Mutating an antibody Fv against a NifU family protein

The target is a NifU family protein from Bacillota, possibly a single domain of it: MEDRIRKVLEEKINPILASHYGGAELVGVEDNIVKVRFTGACGSCPSAQLTLEDIVKSVLQEEISEIEDVILDTSVSQDLLDMARKILNKEEKIQ

The starting Fv has a heavy chain (HC) and a light chain (LC), each numbered sequentially: VH: EVQLVESGGGLVQPGGSLRLSCAASGFTFSKYSMHWVRQAPGKGLEWVARIDPKDGSTRYADSVKGRFTISADTSKNTAYLQMNSLRAEDTAVYYCAKGMLGIDNNILSVWGQGTLVTVSS VL: DIQMTQSPSSLSASVGDRVTITCRASQDLSYDILNLLAWYQQKPGKAPKLLIYWASTLKSGVPSRFSGSGSGTDFTLTISSLQPEDFATYYCQQTREAPYTFGQGTKVEIK

The two are predicted to dock like this:
């Protein structure tokens, strides 16, 4: 299933999303629920994410009928968490 | 594995009535819009009607409004087209079709084989 | 209502030819990043088959020689190298608003 999902992302979904300088990548599959993450500019606009999420769901579920649902991974990267932690530490010391 | 099978077509006189059925399998019927599209002999495709199984909302082409009623029975995975006050110009092959899931459920992703309705004296 | 006009109404072509079919809508079909237009293929005695949705997205199982392009009101279906199984009638459809109208069809025949 995962290889079929990656193919649909590359061939059908990412060409659509590329007009917004972004894309979607597979995070994982569990119990026929597909988890995806938006990349580039697609990941940076909360209001656009609803329309983009609906596009990804529509295409994946039409092309792969076994898929029960598609959900977004909104995980923050560890590098961003480490940088935020360093900034908070410096602010605390100044006080 | 997604299949749609129409039935109920036949010969009927003008002013008569006929009920078409569209039996669906291989997908979660309650999630998808169902449509009827017709094609007169030697002519192009004409969209006829749509129903959304979630809320039962319907839309119709002007040529059939007031005469045709689309409905669905989710317990039977079946859509219907009740056709009343039939006219000669309603003679066509009638296809049922499944919409895509989601943002544009008017894209007709799977079609049945069609059933012929002939309206003739 | 949105009127859909296809051109040409029919064409004759040989295997291997590049074929283009145009579809013009009377109103803009854009919706956010999408164009709400589909292309269907129909062979004699058979039901239509979805080829392309949202103007340019190829349905799975459709050969890569088929492509769609265009935006707004002007759209094109292209077959890059016509094969014997491609002799059929092609329809565009707008999916923006009811009635979800089709073009009149383009019949592609063997020369």
């Amino acid at each position: 299933m995962e290889d079929r999902i990656r193919k649909v992302l590359e061939e059908k979904i990412n060409p659509i999303l590329a007009s917004h300088y972004g894309g979607a990548e597979l995070v994982g599959v569990e119990d026929n629920i597909v988890k995806v993450r938006f990349t580039g500019a697609c990941g940076s606009c909360p209001s656009a994410q609803l329309t983009l999420e609906d596009i990804v769901k529509s295409v994946l579920q039409e092309e792969i009928s076994e898929i029960e649902d598609v959900i977004l991974d909104t995980s923050v990267s560890q590098d961003l968490l480490d940088m935020a932690r360093k900034i908070l530490n410096k602010e605390e010391k100044i006080q | 594995e997604v299949q749609l099978v129409e039935s109920g077509g036949g010969l009927v006189q003008p002013g008569g009535s006929l009920r078409l059925s569209c039996a669906a399998s291989g997908f979660t019927f309650s999630k998808y819009s169902m449509h009827w599209v017709r094609q007169a002999p030697g002519k192009g495709l004409e969209w006829v009607a749509r129903i959304d199984p979630k809320d039962g909302s319907t839309r119709y082409a002007d040529s059939v409004k007031g005469r045709f009623t689309i409905s669905a029975d989710t317990s039977k995975n079946t859509a219907y087209l009740q056709m009343n006050s039939l006219r000669a110009e309603d003679t066509a092959v009638y296809y049922c079709a499944k919409g895509m899931l989601g943002i544009d459920n008017n894209i007709l992703s799977v079609w049945g084989q069609g059933t012929l309705v002939t309206v003739s004296s | 209502d949105i009127q859909m006009t296809q051109s040409p109404s029919s064409l004759s072509a040989s295997v291997g030819d590049r074929v283009t079919i145009t579809c013009r809508a009377s109103q803009d079909l854009s919706y956010d990043i999408l164009n709400l237009l589909a292309w269907y293929q129909q062979k004699p005695g058979k039901a239509p088959k979805l080829l392309i949705y949202w103007a340019s997205t190829l349905k799975s199982g459709v050969p890569s020689r088929f492509s769609g392009s265009g935006s707004g009101t002007d759209f094109t279906l292209t077959i890059s190298s016509l094969q014997p199984e491609d002799f059929a009638t092609y329809y565009c459809q707008q999916t923006r608003e009811a009635p979800y109208t089709f073009g009149q069809g383009t019949k592609v025949e063997i020369k």

Every structure and binding outcome here comes from computation rather than experiment.

The expected effect of HC Lys54Gly/Ile103Pro with LC Ser30Tyr is that binding gets weaker than in the starting design, which serves as the reference. In CDR-H3, HC Ile103 lies against target Thr51 and Asp54 and makes a backbone hydrogen bond to target Ser58. Proline touches target Asp54 and Ile55 but loses that bond, as expected of a residue with no backbone NH. The other two positions make no lasting target contact, though their share in the loss is unknown.

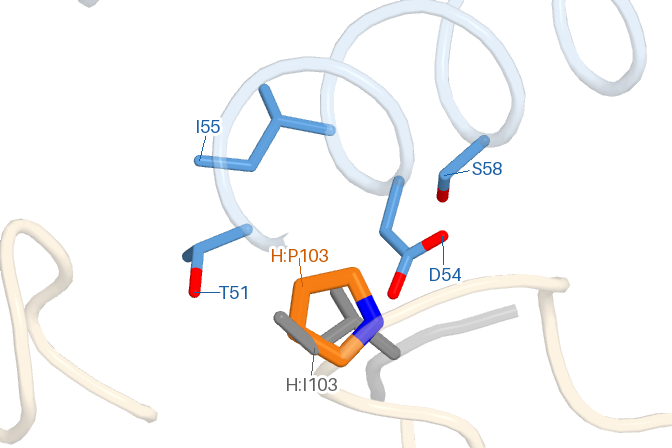
HC Ile103Pro, with the old side chain gray, the new one orange, and target Thr51, Asp54, Ile55 and Ser58 blue. Only one of the repeated predictions is pictured each time, with dashes for its possible hydrogen bonds; only those that persist from model to model count as bonds in the text.

In terms of predicted binding, HC Gly102Tyr with LC Ser60Asp is a step backward. HC Gly102 only grazes target Ser58, whereas tyrosine rests against both Lys57 and Ser58. In CDR-L2, however, LC Ser60 gives up two hydrogen bonds to target Glu63, and aspartate puts a negative charge beside that carboxylate. Repulsion plausibly outweighs the added packing.

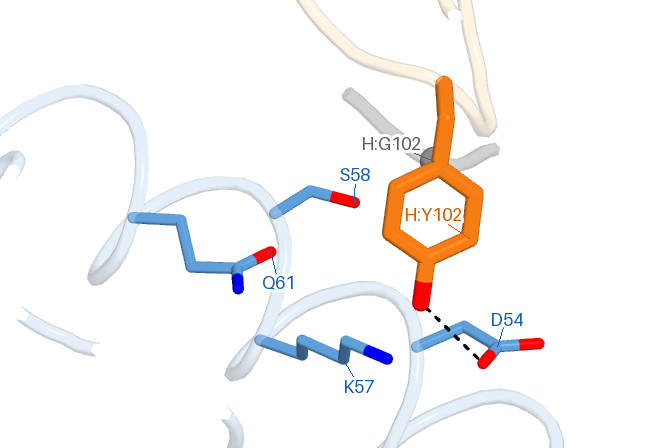
HC Gly102Tyr beside target Asp54, Lys57, Ser58 and Gln61.

The HC Ser33Asp/Leu101Pro/Ile103Pro variant is expected to keep about the affinity of the reference and is not adopted. HC Pro101 retains the leucine's backbone hydrogen bond to target Ser58 and its contact with Gln61, and also reaches Glu62. HC Pro103 keeps only target Asp54, while HC position 33 stays out of contact. Gains and losses may cancel.

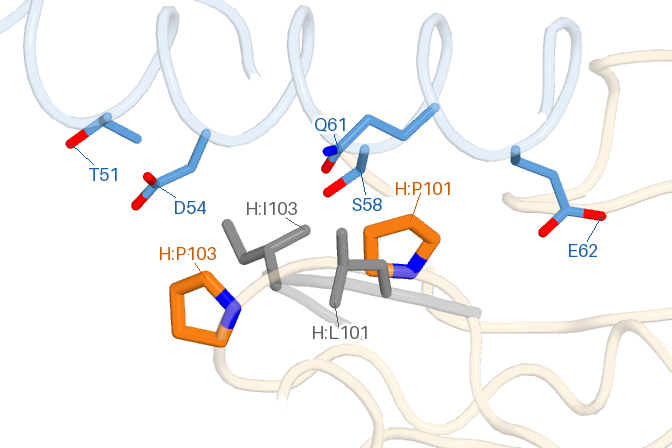
HC Leu101Pro/Ile103Pro with target Thr51, Asp54, Ser58, Gln61 and Glu62.

Versus the reference, HC Gly102Leu/Ile103Pro is predicted to bind better. HC Leu102 only brushes target Asp54 and Ser58, and HC Pro103 again trades target Thr51 and the Ser58 bond for Ile55. Elsewhere, HC Leu101 settles against target Ser58 and LC Lys59 gains a salt bridge to target Glu63. Replacing a flexible glycine next to a proline may steady the loop, although neither mutation is tested alone. This variant becomes the reference.

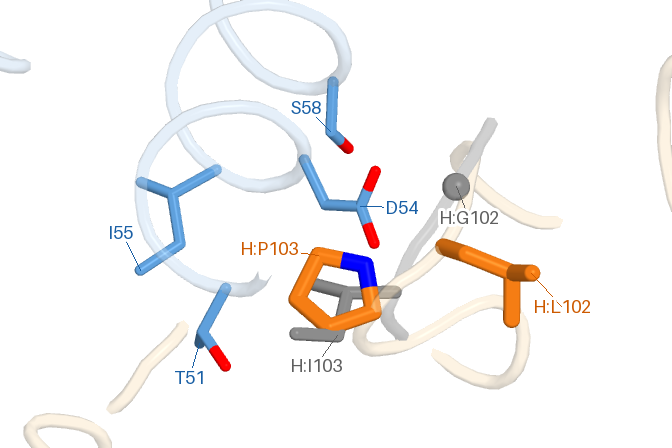
HC Gly102Leu/Ile103Pro with target Thr51, Asp54, Ile55 and Ser58.

With LC Ser30Tyr/Thr57Ile, binding is expected to get neither stronger nor weaker. LC Ile57 keeps the threonine's contact with target Lys12 and adds Ile16, a natural hydrophobic partner. LC Tyr30 finds no steady partner, and the salt bridge from LC Lys59 to target Glu63 disappears, perhaps offsetting the new contact. The reference stands.

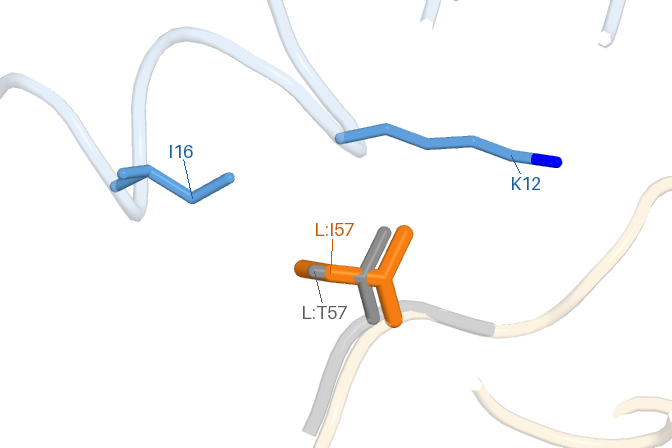
LC Thr57Ile beside target Lys12 and Ile16.

For modelled binding, HC Leu101Arg/Pro103Ala is a step down from the reference. HC Arg101 forms a hydrogen bond to target Gln61 and a salt bridge to Asp69, but loses the backbone bond to Ser58 and approaches the positive Lys57. HC Ala103 lets go of target Asp54 and Ile55, and HC Lys31 loses a hydrogen bond to the backbone of target Glu68. The new polar contacts apparently cannot repay these losses.

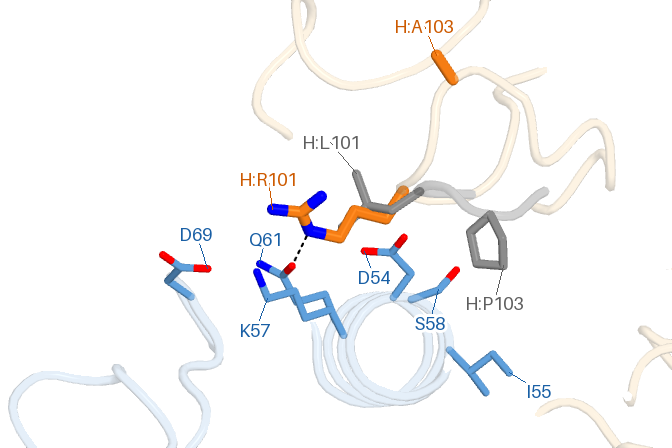
HC Leu101Arg/Pro103Ala with target Asp54, Ile55, Lys57, Ser58, Gln61 and Asp69.

The variant combining HC Ser33Tyr with LC Leu36Arg/Thr57Ile is predicted to lose a great deal of affinity. LC Ile57 again reaches target Ile16, and neither of the other positions holds a target contact before or after. Yet the Fv shifts on the target: LC Ile33 swaps target Ile16 for Thr51, and the links from HC Lys31 to target Glu68 and from LC Lys59 to target Glu63 break. The larger side chains may act indirectly by displacing neighboring loops.

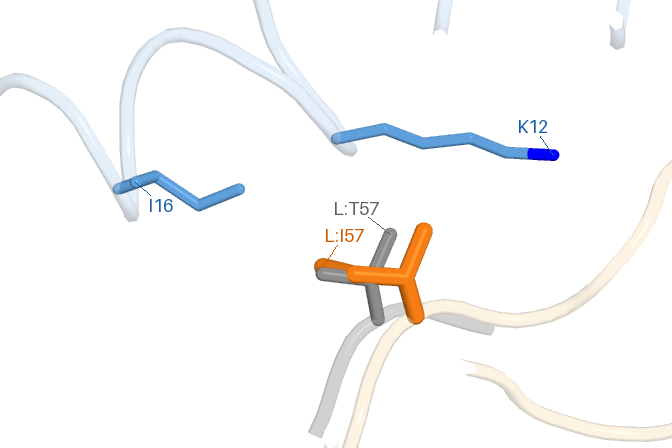
LC Thr57Ile with target Lys12 and Ile16.

Against the reference, HC Leu102Lys with LC Leu36Arg/Thr57Ile is computed to bind better, and all three mutations carry forward into the new reference. HC Lys102 lies against target Asp54, which leucine scarcely reached. Its positive charge should suit that acidic neighbor, though no salt bridge appears. LC Ile57 adds target Ile16, and LC Arg36 stays out of contact. The preceding variant has the same LC pair, which casts suspicion on HC Ser33Tyr there, although the two also differ at HC position 102.

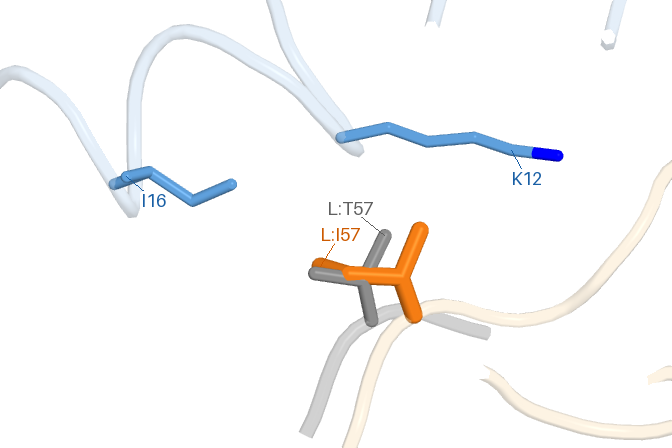
LC Thr57Ile next to target Lys12 and Ile16.

The likely effect of LC Leu34Phe/Leu58Phe is that predicted binding gets much weaker. LC Phe34 keeps target Ile55 and adds Ile16, LC Phe58 preserves the backbone hydrogen bond to target Lys12, and HC Lys102 even gains a salt bridge to target Asp54. However, LC Asp32 and Ile33 both lose hold of target Thr51, including the aspartate's hydrogen bond. A bulky ring may push CDR-L1 out of place.

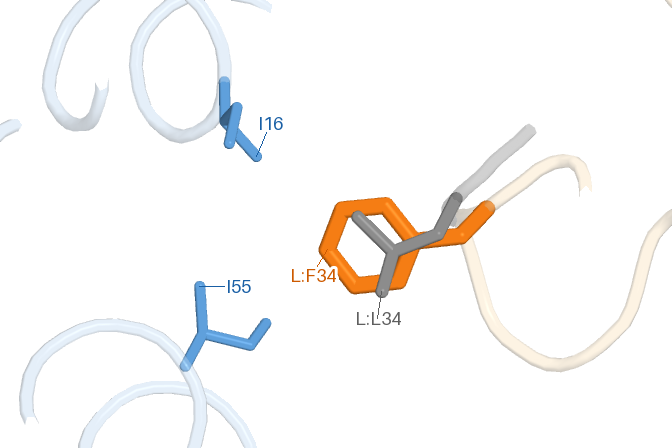
LC Leu34Phe beside target Ile16 and Ile55.

In terms of predicted binding, LC Tyr53Asn/Trp54Phe/Lys59Arg is a long step backward. The variant cannot be placed reliably on the target, so only the old contacts offer clues. LC Tyr53 hydrogen bonds to target Glu63, LC Trp54 covers target Ile16, Ile55 and Val59, and LC Lys59 lies along target Glu62. Shrinking both aromatic residues could undo a polar anchor and a hydrophobic one at once.

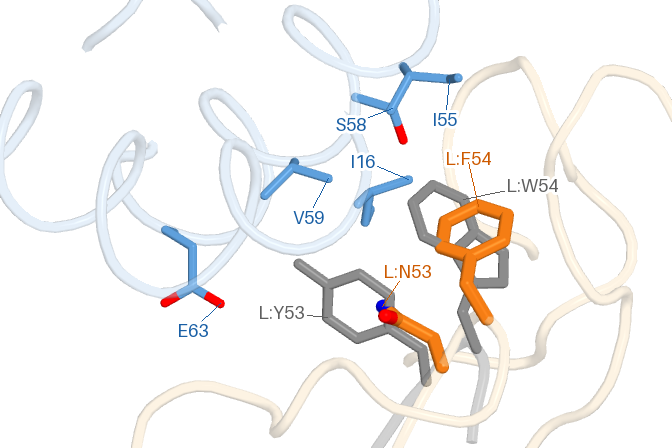
LC Tyr53Asn/Trp54Phe with target Ile16, Ile55, Ser58, Val59 and Glu63.

The variant pairing HC Lys102Phe with LC Ser30Thr is expected to lose affinity. Phenylalanine still touches target Asp54 but offers it no complementary charge, and LC position 30 remains out of contact. HC Met100 also parts from target Ser58, and LC Asp32 from target Thr51, suggesting a disturbance beyond the mutated sites.

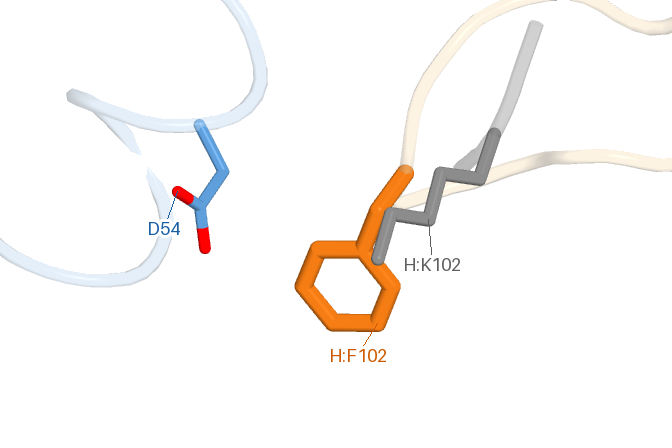
HC Lys102Phe beside target Asp54.

Versus the reference, LC Leu34Asp/Lys59Arg/Ser60Asn is predicted to bind far worse, and no dependable complex emerges. In the reference, LC Leu34 meets target Ile55, LC Lys59 meets target Glu62, and LC Ser60 bonds twice to target Glu63. Burying a carboxylate against isoleucine would be costly, but the CDR-L2 mutations may contribute too.

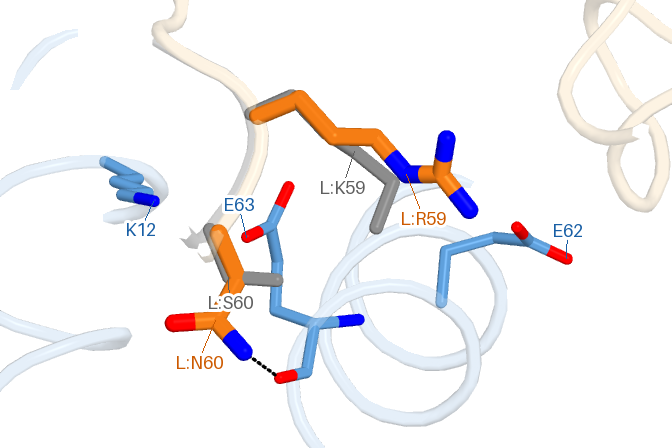
LC Lys59Arg/Ser60Asn with target Lys12, Glu62 and Glu63.

HC Lys31Arg with LC Ile33Leu is expected to leave binding about where it is. HC Arg31 hydrogen bonds to the backbone of target Glu68, a residue the lysine now only skims. LC Leu33 keeps target His20 and Thr51 while exchanging Ile55 for Leu52. Both mutations conserve side chain chemistry, which may explain the tolerance. The reference is unchanged.

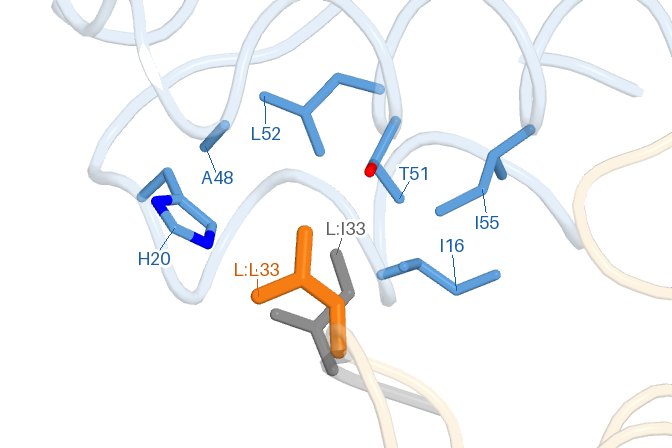
LC Ile33Leu among target Ile16, His20, Ala48, Thr51, Leu52 and Ile55.

For computed binding, HC Lys102His with LC Leu34Ser/Lys59Asp is a major setback, and the new contacts are too uncertain to read. Histidine largely removes the positive charge near target Asp54, serine withdraws hydrophobic surface from target Ile55, and aspartate brings a negative charge to a site that touched target Glu62. Any of these could hurt.

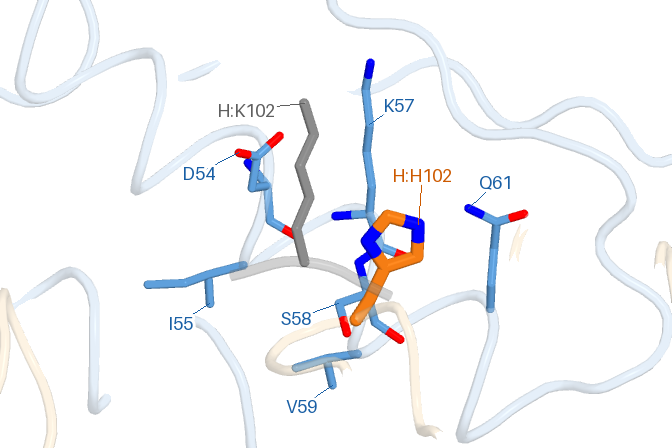
HC Lys102His, overlaid on the reference pose, with target Asp54, Ile55, Lys57 and Ser58.

The variant joining HC Pro103Lys to LC Ile33Leu/Leu34Asp is predicted to lose affinity heavily, again without a trustworthy placement. All three original residues touch target Ile55, and two now become charged. LC Ile33Leu was tolerated earlier, so the charges are the likelier cause.

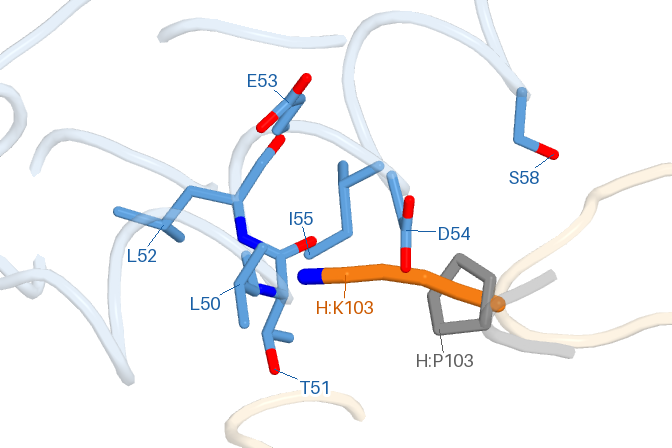
HC Pro103Lys, overlaid on the reference pose, with target Thr51, Asp54, Ile55 and Ser58.

The best design overall carries HC Gly102Lys/Ile103Pro and LC Leu36Arg/Thr57Ile. It is predicted to bind far better than the start, with moderate confidence in the modelled interface.

Its sequence is: VH: EVQLVESGGGLVQPGGSLRLSCAASGFTFSKYSMHWVRQAPGKGLEWVARIDPKDGSTRYADSVKGRFTISADTSKNTAYLQMNSLRAEDTAVYYCAKGMLKPDNNILSVWGQGTLVTVSS VL: DIQMTQSPSSLSASVGDRVTITCRASQDLSYDILNRLAWYQQKPGKAPKLLIYWASILKSGVPSRFSGSGSGTDFTLTISSLQPEDFATYYCQQTREAPYTFGQGTKVEIK

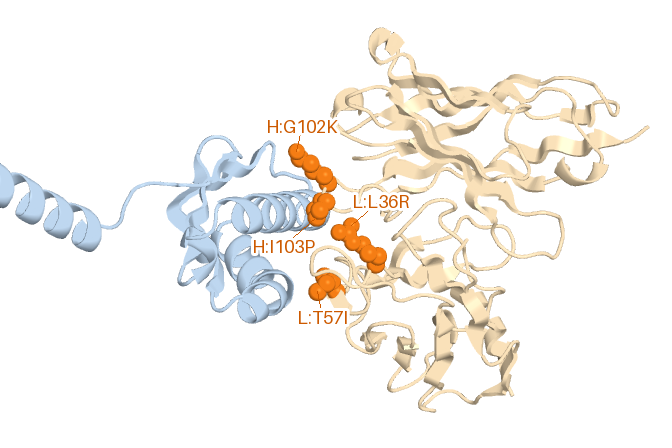
The final complex, with the target pale blue, the binder pale orange and the side chains that differ from the start as orange spheres.

Against this mostly helical site, the predictions favor hydrophobic cover for target Ile16, Ile55 and Val59, supplied by LC Ile33, Leu34, Trp54 and Ile57 and by HC Pro103. The proline and LC Ile57 appear in gains only alongside a suitable mutation at HC position 102, where lysine next to target Asp54 is the preferred choice. LC Arg36 has no demonstrated role of its own.

Around that patch, the predictions favor hydrogen bond donors and positive charge facing the target's acids: HC Lys98, HC Ser109 and LC Lys59 at target Glu62, and LC Tyr53 and Ser60 at target Glu63. They also favor keeping the nonpolar HC Met100 and Leu101 against target Ser58, LC Asp32 bonded to target Thr51, and the backbone bonds from HC position 101 to target Ser58 and from LC position 58 to target Lys12.

The choices to avoid, all inferred from combined mutations, are acidic residues facing target Glu62 or Glu63, charged or polar residues against target Ile55, smaller side chains at LC positions 53 and 54, and aromatic bulk at HC positions 33 and 102 or LC position 34.